# Shaping an antibody interface against a DUF3572 protein

The starting design is an antibody Fv that sits across helices and an adjoining loop of a DUF3572 domain-containing protein from Roseobacteraceae.

Target: METVRRNSAQLAEQVLDWLIATPDLLGVFMGATGADAEDLRAPEPAPELLASVLDFLMLDDAWVLRFCGEAGVEPTRIAEARAGLPGGDRPHWT

Starting design: VH: EVQLVESGGGLVQPGGSLRLSCAASGFTFSSKYMHWVRQAPGKGLEWVASIDLEDGSTSYADSVKGRFTISADTSKNTAYLQMNSLRAEDTAVYYCARPSKSISRLTIAYWGQGTLVTVSS VL: DIQMTQSPSSLSASVGDRVTITCRASQSIRSALAWYQQKPGKAPKLLIYSADLLESGVPSRFSGSRSGTDFTLTISSLQPEDFATYYCQQGFTIEGVQITFGQGTKVEIK

Structure prediction before any mutation:
């Protein structure tokens, strides 16, 4: 659904902006994904980058809770947003 | 408790100079940014200048470039705005301002009460 | 560079009304948009940051939304204390710092 995709991308962008402001995690993210400064600053980040941002956040429950606590967002929204991005619920496409 | 207190406003003639100060208390002066925002009487908000307190880089609105200089002394928890070659259109309440959240580092959560600068003959 | 077009410039409303204020960015700013409330003689107060995130202590009748480069502040049921001027502000950084405020929307009692 278009509304779900917009909400998913928007939340993932908010997590990306949080990572950029969180130097200790930003370096780990860039190293794990190969993302560079141009990728991070793009006005319209690639959907695959946004998916990798949420996958990265979900590697550690403490990171999810830290972001969600600051943003006032229910933690369940992270997994829901991931499902609305490339490779979400159905990684086996035929 | 975070507080921001501006001072140094007043009446000045066109072409004159003023130096505004913003004293911060309630935290270490280690946040990333300090901003100056002004509001002419009866008008909207206008961003003036910003300083990144970690690397010292500065940014200015086009309307003040070359005339205004933002600076900070982190040992005194104080930011400054040096205003030179003042014009009538610089008449405004000047606020110092700071972000509170890492996600929104250019969003302003803490505002001072403002200091009035009047540029008039 | 980035222009913020805020509308309307003023509106009149009654207590209990649903109020909607919009800002349009001249290019993508992602979700780097904040909403402020200002009463006469006072400093602005942050309401919404990052397009749709509610600042701590702000009543839940305030909400923000984004569709592309169009941003909306909604007050679901206007209260007497909500008569004020509202500003949007962009803070999207590509290089350096650029902060732009909308022109403001004055919400007046009908």
């Amino acid at each position: 659904m278009e509304t779900v995709r917009r909400n998913s991308a928007q939340l993932a962008e908010q997590v990306l902006d949080w990572l950029i402001a969180t130097p200790d995690l930003l370096g780990v993210f860039m190293g794990a994904t190969g993302a560079d400064a141009e990728d991070l600053r793009a006005p319209e980040p690639a959907p695959e980058l946004l998916a990798s941002v949420l996958d990265f956040l979900m590697l550690d429950d403490a990171w999810v809770l830290r972001f969600c606590g600051e943003a006032g967002v229910e933690p369940t929204r992270i997994a829901e947003a991931r499902a609305g991005l490339p490779g979400g619920d159905r990684p086996h496409w035929t | 408790e975070v507080q921001l207190v501006e001072s140094g406003g007043g009446l000045v003639q066109p072409g004159g100079s003023l130096r505004l100060s913003c004293a911060a208390s309630g935290f270490t002066f280690s946040s990333k940014y300090m901003h100056w925002v002004r509001q002419a009487p009866g008008k909207g908000l206008e961003w003036v200048a910003s300083i990144d307190l970690e690397d010292g880089s500065t940014s200015y609105a086009d309307s003040v470039k070359g005339r205004f200089t933002i600076s900070a002394d982190t040992s005194k928890n104080t930011a400054y705005l040096q205003m030179n070659s003042l014009r009538a259109e610089d008449t405004a309440v000047y606020y110092c301002a700071r972000p509170s959240k890492s996600i929104s580092r250019l969003t302003i959560a803490y505002w001072g009460q403002g200091t009035l600068v009047t540029v008039s003959s | 560079d980035i222009q913020m077009t805020q509308s309307p410039s003023s509106l009149s409303a009654s207590v209990g009304d649903r109020v909607t204020i919009t800002c349009r960015a001249s290019q993508s700013i992602r979700s780097a948009l904040a909403w402020y409330q200002q009463k006469p003689g006072k400093a602005p107060k942050l309401l919404i940051y990052s397009a749709d995130l509610l600042e701590s202590g702000v009543p839940s009748r305030f909400s923000g939304s984004r569709s592309g480069t169009d941003f909306t502040l909604t007050i679901s049921s206007l209260q007497p204390e909500d008569f004020a001027t509202y500003y949007c502000q962009q803070g999207f950084t590509i290089e350096g710092v650029q902060i732009t405020f909308g022109q403001g929307t004055k919400v007046e009692i009908k």

HC and LC mark the antibody's heavy and light chains; residues without either label belong to the target. Numbering is sequential along each chain.

LC Arg30 forms a salt bridge with Asp17 and reaches the loop around Pro43, where LC Ser28 and LC Phe92 also rest. CDR-L2 gathers around Gln14, while HC Ile103 lies against Gln14, Trp18 and Phe67. All structures and binding effects described here are computed, not measured.

## 1. LC S28N

LC Ser28, in CDR-L1, rests on Pro43 and hydrogen-bonds to its backbone. Can asparagine do the same job?

Prediction: The mutant scores far below the baseline, with no reliable pose. The larger amide may not fit against the loop.

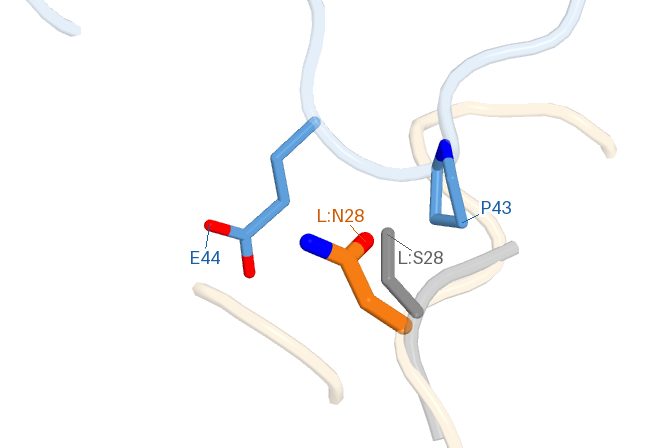
LC S28N is overlaid on the baseline pose near Pro43 and Glu44, with the old side chain gray, the new one orange and target residues blue. Dashes in these pictures mark polar contacts in a single prediction; the text goes by what most predictions agree on, which may be fewer bonds.

## 2. HC S102N, HC R105S, LC F92Y

In CDR-H3, HC Ser102 hydrogen-bonds to Glu70 and HC Arg105 grazes Ile20; in CDR-L3, LC Phe92 meets Pro43. What if all three change?

Prediction: Binding is predicted to be far weaker. Without a dependable pose, no single change can be blamed.

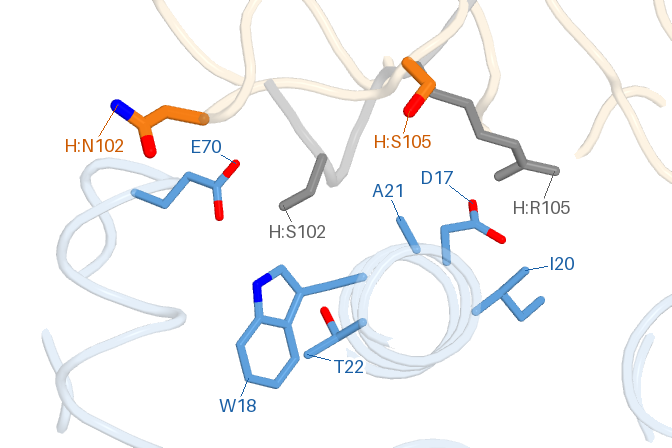
HC S102N and HC R105S are overlaid on the baseline pose near Ile20, Ala21 and Glu70.

## 3. LC S28Q

Would glutamine's longer reach suit the contact LC Ser28 makes with Pro43?

Prediction: This mutant scores far below the baseline and cannot be placed with confidence. The backbone hydrogen bond probably depends on serine's short reach.

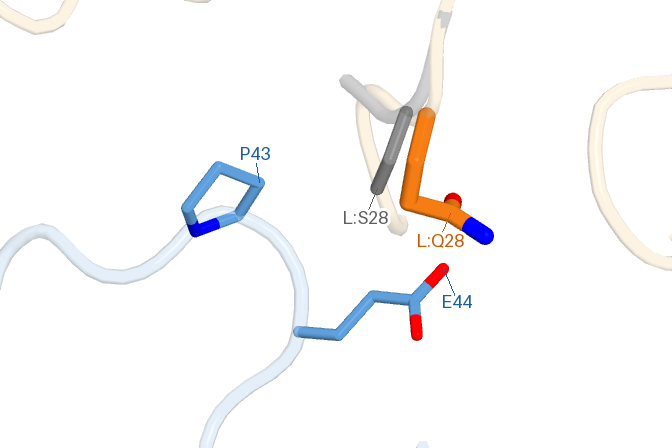
LC S28Q is overlaid on the baseline pose beside Pro43 and Glu44.

## 4. LC L53I

LC Leu53, in CDR-L2, lies against Gln14 and Ala71. What does its isomer do there?

Prediction: It scores about level with the baseline, so leucine stays. Isoleucine keeps Ala71 but loses Gln14, while HC Arg105 gains contact with Ala21. Either hydrophobic shape seems acceptable.

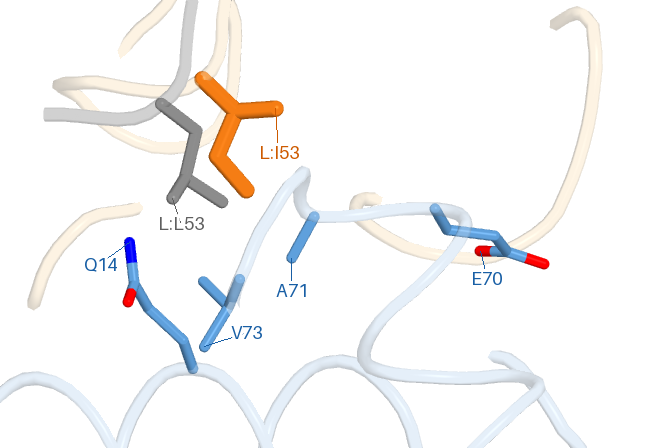
LC L53I is shown with Gln14, Glu70 and Ala71.

## 5. LC S28P, LC S31N, LC I94L

LC Ser28 holds Pro43, LC Ser31 skims Gln10, Glu13 and Gln14, and LC Ile94 in CDR-L3 brushes Arg41 and Pro43. How does replacing them together fare?

Prediction: The mutant is predicted to bind more weakly. In a shifted pose, LC Pro28 meets Arg41, LC Asn31 hydrogen-bonds to Asp17, and LC Leu94 nestles among Ile20, Ala37, Leu40 and Arg41. Losses, including HC Ile103's contact with Trp18, may outweigh these gains.

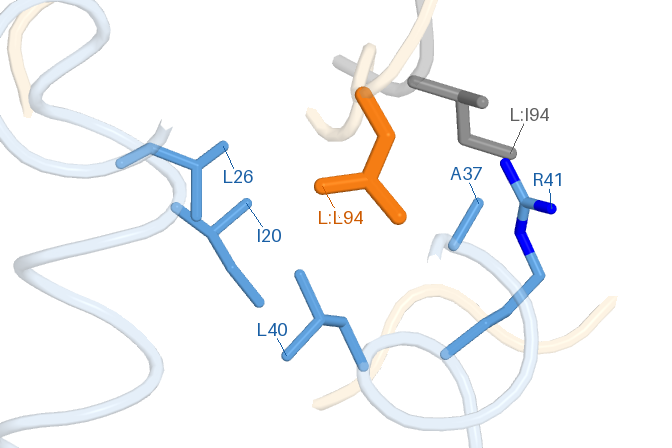
LC I94L appears near Ile20, Leu40 and Arg41, with the baseline overlaid on the new pose.

## 6. LC D52L

LC Asp52, in CDR-L2, hydrogen-bonds to Gln10 and Gln14. How does leucine compare?

Prediction: It scores far below the baseline, and its pose is uncertain. Leucine's side chain cannot hydrogen-bond, which likely leaves these glutamines short of a partner.

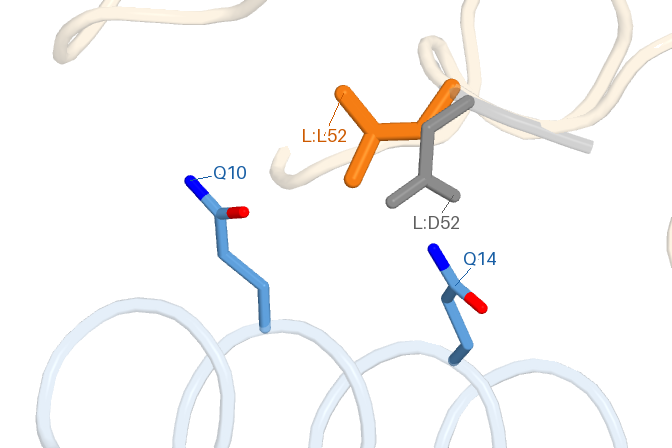
LC D52L is shown with Gln10 and Gln14.

## 7. HC K101L, LC R30Y, LC S50N

HC Lys101 grazes Glu70, and LC Ser50's backbone bonds to Gln14. LC Arg30 pairs with Asp17, bonds to the backbones of Leu40 and Ala42, and touches Glu13, Pro43 and Pro45. What follows from replacing all three?

Prediction: Far weaker binding is predicted, with no clear pose. Losing the arginine's network is a plausible cause, though it is not isolated.

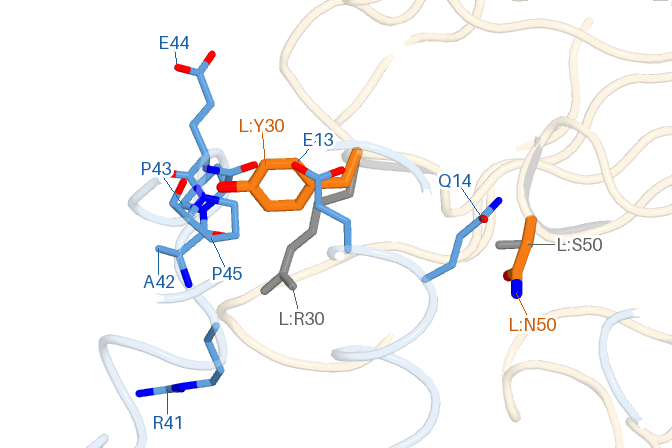
LC R30Y and LC S50N are overlaid on the baseline pose near Glu13, Gln14 and Pro43.

## 8. LC S31V

LC Ser31, in CDR-L1, only skims Gln10, Glu13 and Gln14. What happens with valine?

Prediction: The mutant is predicted to bind more tightly and becomes the baseline. Valine packs against those same residues, although LC Arg30 loses its Glu13 contact. Its methyl groups probably cover the carbon-rich stems of these polar side chains.

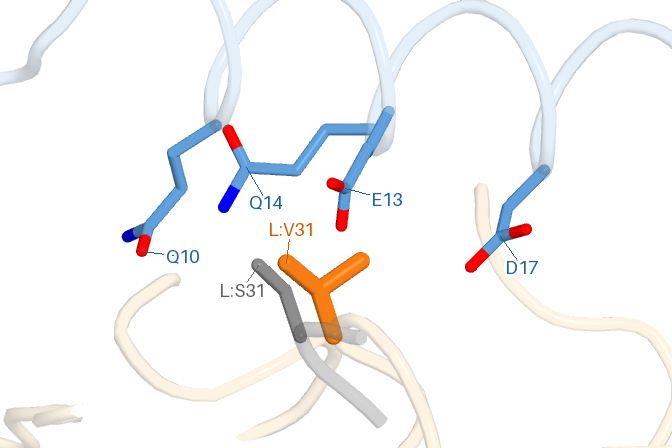
LC S31V is shown with Gln10, Glu13, Gln14 and Asp17.

## 9. LC V31T

Threonine has nearly valine's shape. Can it stand in for LC Val31 against Gln10, Glu13 and Gln14?

Prediction: It scores far below the baseline. The pose moves, and threonine hydrogen-bonds to Asp17 instead. Nonpolar packing appears to be worth more here than that bond.

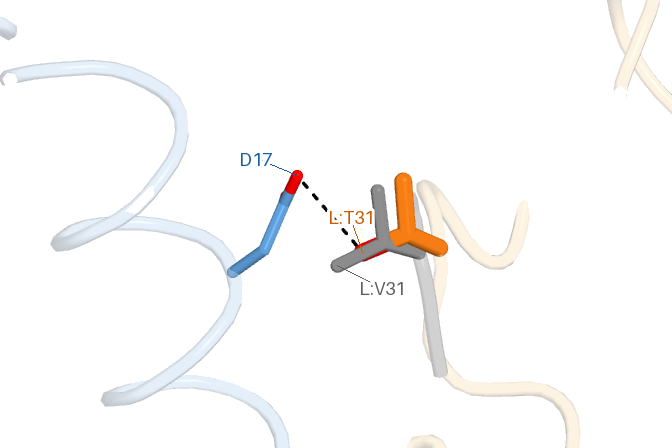
LC V31T appears beside Asp17, with the baseline overlaid on the new pose.

## 10. HC S102N, HC I108F, LC D52N

HC Ser102 now only brushes Trp18, Ala21 and Glu70, HC Ile108 has no lasting target contact, and LC Asp52 bonds to Gln10 and Gln14. What does this combination do?

Prediction: It scores above the baseline, and all three changes carry forward. HC Asn102's backbone bonds to Glu70, LC Asn52 keeps the Gln14 bond, and HC Phe108 stays clear of steady contact. The credit cannot be divided among them.

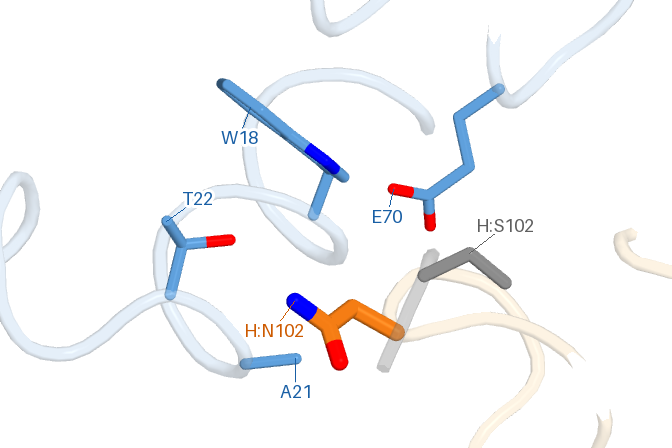
HC S102N is shown with Trp18, Ala21, Thr22 and Glu70.

## 11. HC R105H

HC Arg105 now rests on Ala21. How does histidine fare there?

Prediction: Tighter binding is predicted, making this the baseline. Histidine keeps the Ala21 contact, HC Asn102 gains a hydrogen bond to Thr22, and LC Leu53 packs against Ala71. The compact ring may let its neighbors settle closer.

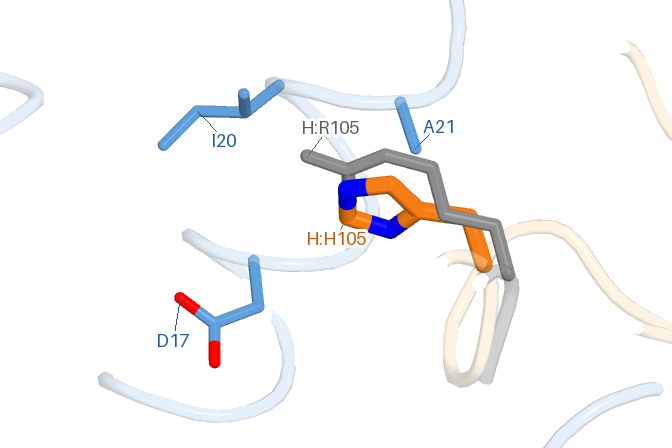
HC R105H is shown with Asp17, Ile20 and Ala21.

## 12. LC F92Y

LC Phe92 leans on Pro43. Does adding a hydroxyl matter?

Prediction: Predicted binding is essentially unchanged, and phenylalanine stays. Tyrosine swaps the Pro43 packing for a hydrogen bond to Arg41's backbone, apparently an even trade.

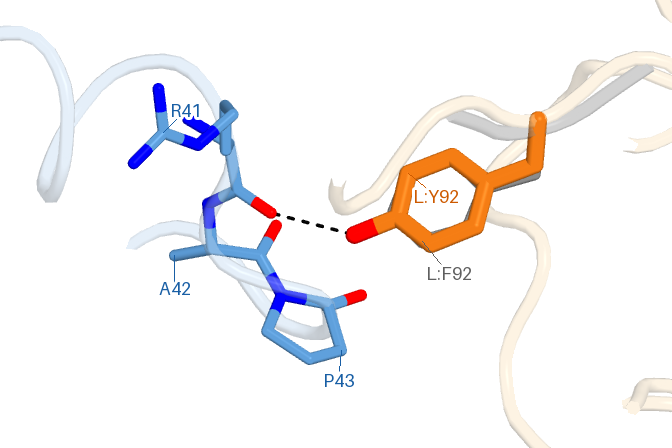
LC F92Y is shown with Arg41, Ala42 and Pro43.

## 13. HC I103V, LC R30Q, LC I94F

HC Ile103 touches Trp18 and Phe67 and bonds to Glu70 through its backbone. LC Arg30 links Asp17 to the Pro43 loop, and LC Ile94 grazes Arg41. What do their replacements bring?

Prediction: The mutant scores far below the baseline, with no trustworthy pose. Glutamine lacks the charge for a salt bridge and valine offers less bulk, but any of the changes could contribute.

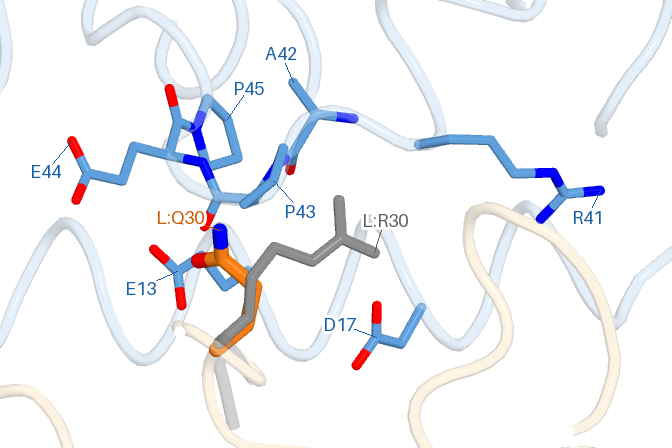
LC R30Q is overlaid on the baseline pose near Glu13, Asp17 and Pro43.

## 14. HC N102H, LC S28M, LC V31N

HC Asn102 bonds to Ala21, Thr22 and Glu70, LC Ser28 holds Pro43, and LC Val31 covers Gln10, Glu13 and Gln14. How does the interface respond to these changes?

Prediction: The mutant is predicted to bind far more weakly. As the pose shifts, HC His102 merely grazes Glu70, LC Met28 meets Arg41, LC Asn31 bonds to Asp17, and HC Ile103 leaves Phe67. Several losses probably add up.

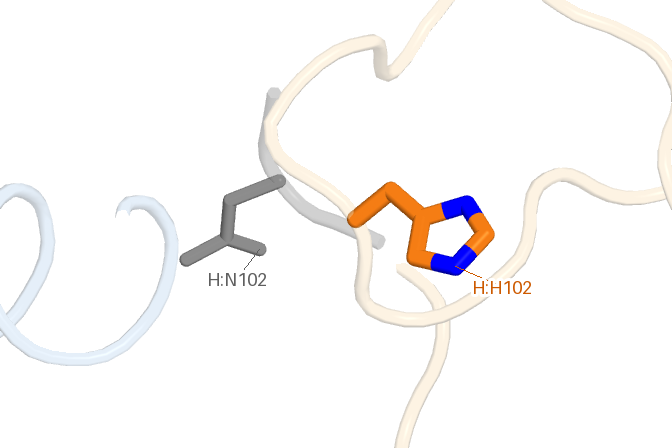
HC N102H appears with the baseline overlaid on the new pose and no target residue close enough to draw.

## 15. HC K101Y, HC N102Y, LC R30N

HC Lys101 now packs against Glu70 and bonds to its backbone. HC Asn102 engages Ala21, Thr22 and Glu70, while LC Arg30 pairs with Asp17. Can two tyrosines and an asparagine take over?

Prediction: The mutant scores far below the baseline, and no convincing pose emerges. Crowding in CDR-H3 or the missing salt bridge could be responsible.

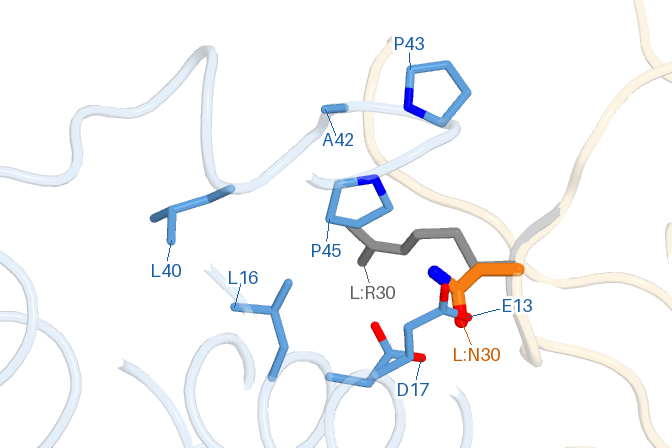
LC R30N is overlaid on the baseline pose near Asp17, Leu40 and Ala42.

## 16. HC I103F

HC Ile103 lies against Trp18 and Phe67, its backbone bonded to Glu70. Would a ring suit these aromatic neighbors?

Prediction: Weaker binding is predicted. Phenylalanine keeps both neighbors and adds Ala71, but the Glu70 bond goes, as does HC Asn102's bond to Thr22. The extra bulk may displace CDR-H3.

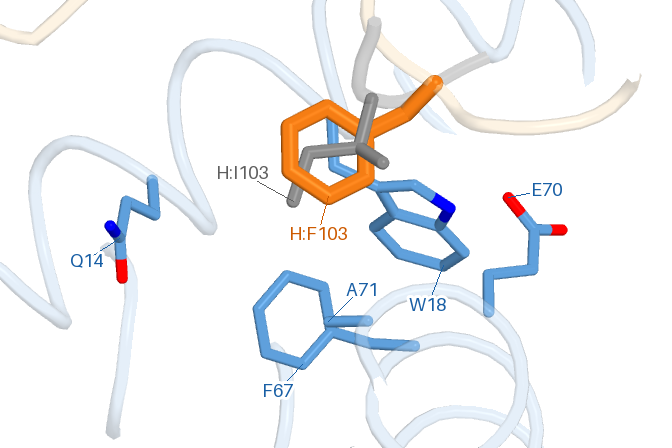
HC I103F is shown with Trp18, Phe67, Glu70 and Ala71.

## 17. LC L53D

LC Leu53 touches Gln14 and Ala71. What does a negative charge do here?

Prediction: The mutant scores far below the baseline. Aspartate finds no stable contact, the pose moves, and HC Lys101 releases Glu70. Lost hydrophobic packing is a likely cause.

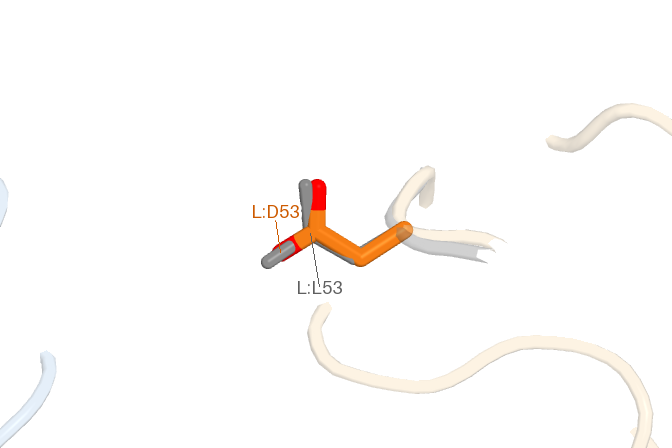
LC L53D appears with the baseline overlaid on the new pose and no target residue within drawing range.

## 18. LC L53T

Can uncharged threonine fill LC Leu53's place against Gln14 and Ala71?

Prediction: This mutant is also predicted to bind far more weakly. Threonine makes no lasting contact, and the shifted pose again costs CDR-H3 contacts with Glu70 and Ala21. Since isoleucine is tolerated, the site seems to need hydrophobic bulk.

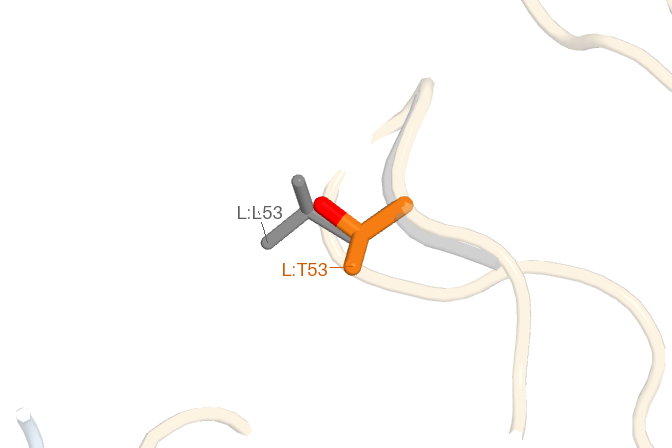
LC L53T appears with the baseline overlaid on the new pose and no target residue near enough to show.

## The final design

The best design is mutant 11, which carries HC S102N, HC R105H, HC I108F, LC S31V and LC D52N. It scores far above the starting design, and its interface is modelled with confidence.

Final design: VH: EVQLVESGGGLVQPGGSLRLSCAASGFTFSSKYMHWVRQAPGKGLEWVASIDLEDGSTSYADSVKGRFTISADTSKNTAYLQMNSLRAEDTAVYYCARPSKNISHLTFAYWGQGTLVTVSS VL: DIQMTQSPSSLSASVGDRVTITCRASQSIRVALAWYQQKPGKAPKLLIYSANLLESGVPSRFSGSRSGTDFTLTISSLQPEDFATYYCQQGFTIEGVQITFGQGTKVEIK

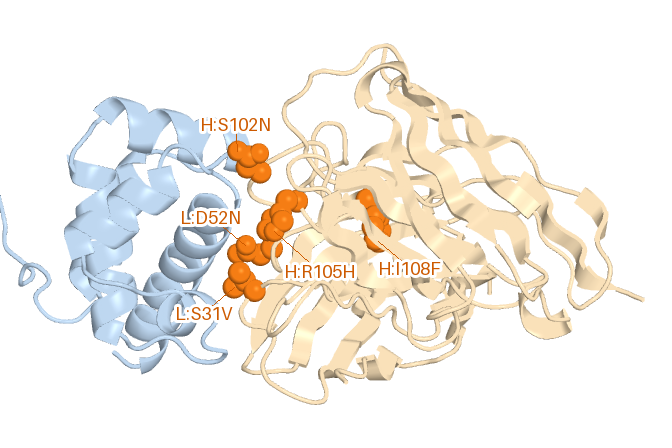
The final complex shows the target in pale blue, the binder in pale orange and side chains that differ from the start as orange spheres.

## What this target wants from a binder

Around Gln14, the predictions favor nonpolar side chains at LC 31 (valine) and LC 53 (leucine or isoleucine), with a hydrogen-bonding partner such as asparagine at LC 52. At the Pro43 loop, they favor a small serine at LC 28 and accept phenylalanine or tyrosine at LC 92. LC Arg30 ties that loop to Asp17 and looks worth keeping, although it is only ever replaced alongside other changes.

In CDR-H3, the favored arrangement puts HC Ile103 against Trp18 and Phe67 and HC His105 against Ala21, while HC Lys101 and HC Asn102 supply hydrogen bonds around Glu70 and Thr22.

The predictions disfavor amides at LC 28, polar replacements at LC 31 or LC 53, leucine at LC 52 and phenylalanine at HC 103. They favor snug packing within the existing pose over new contacts that come with a shift.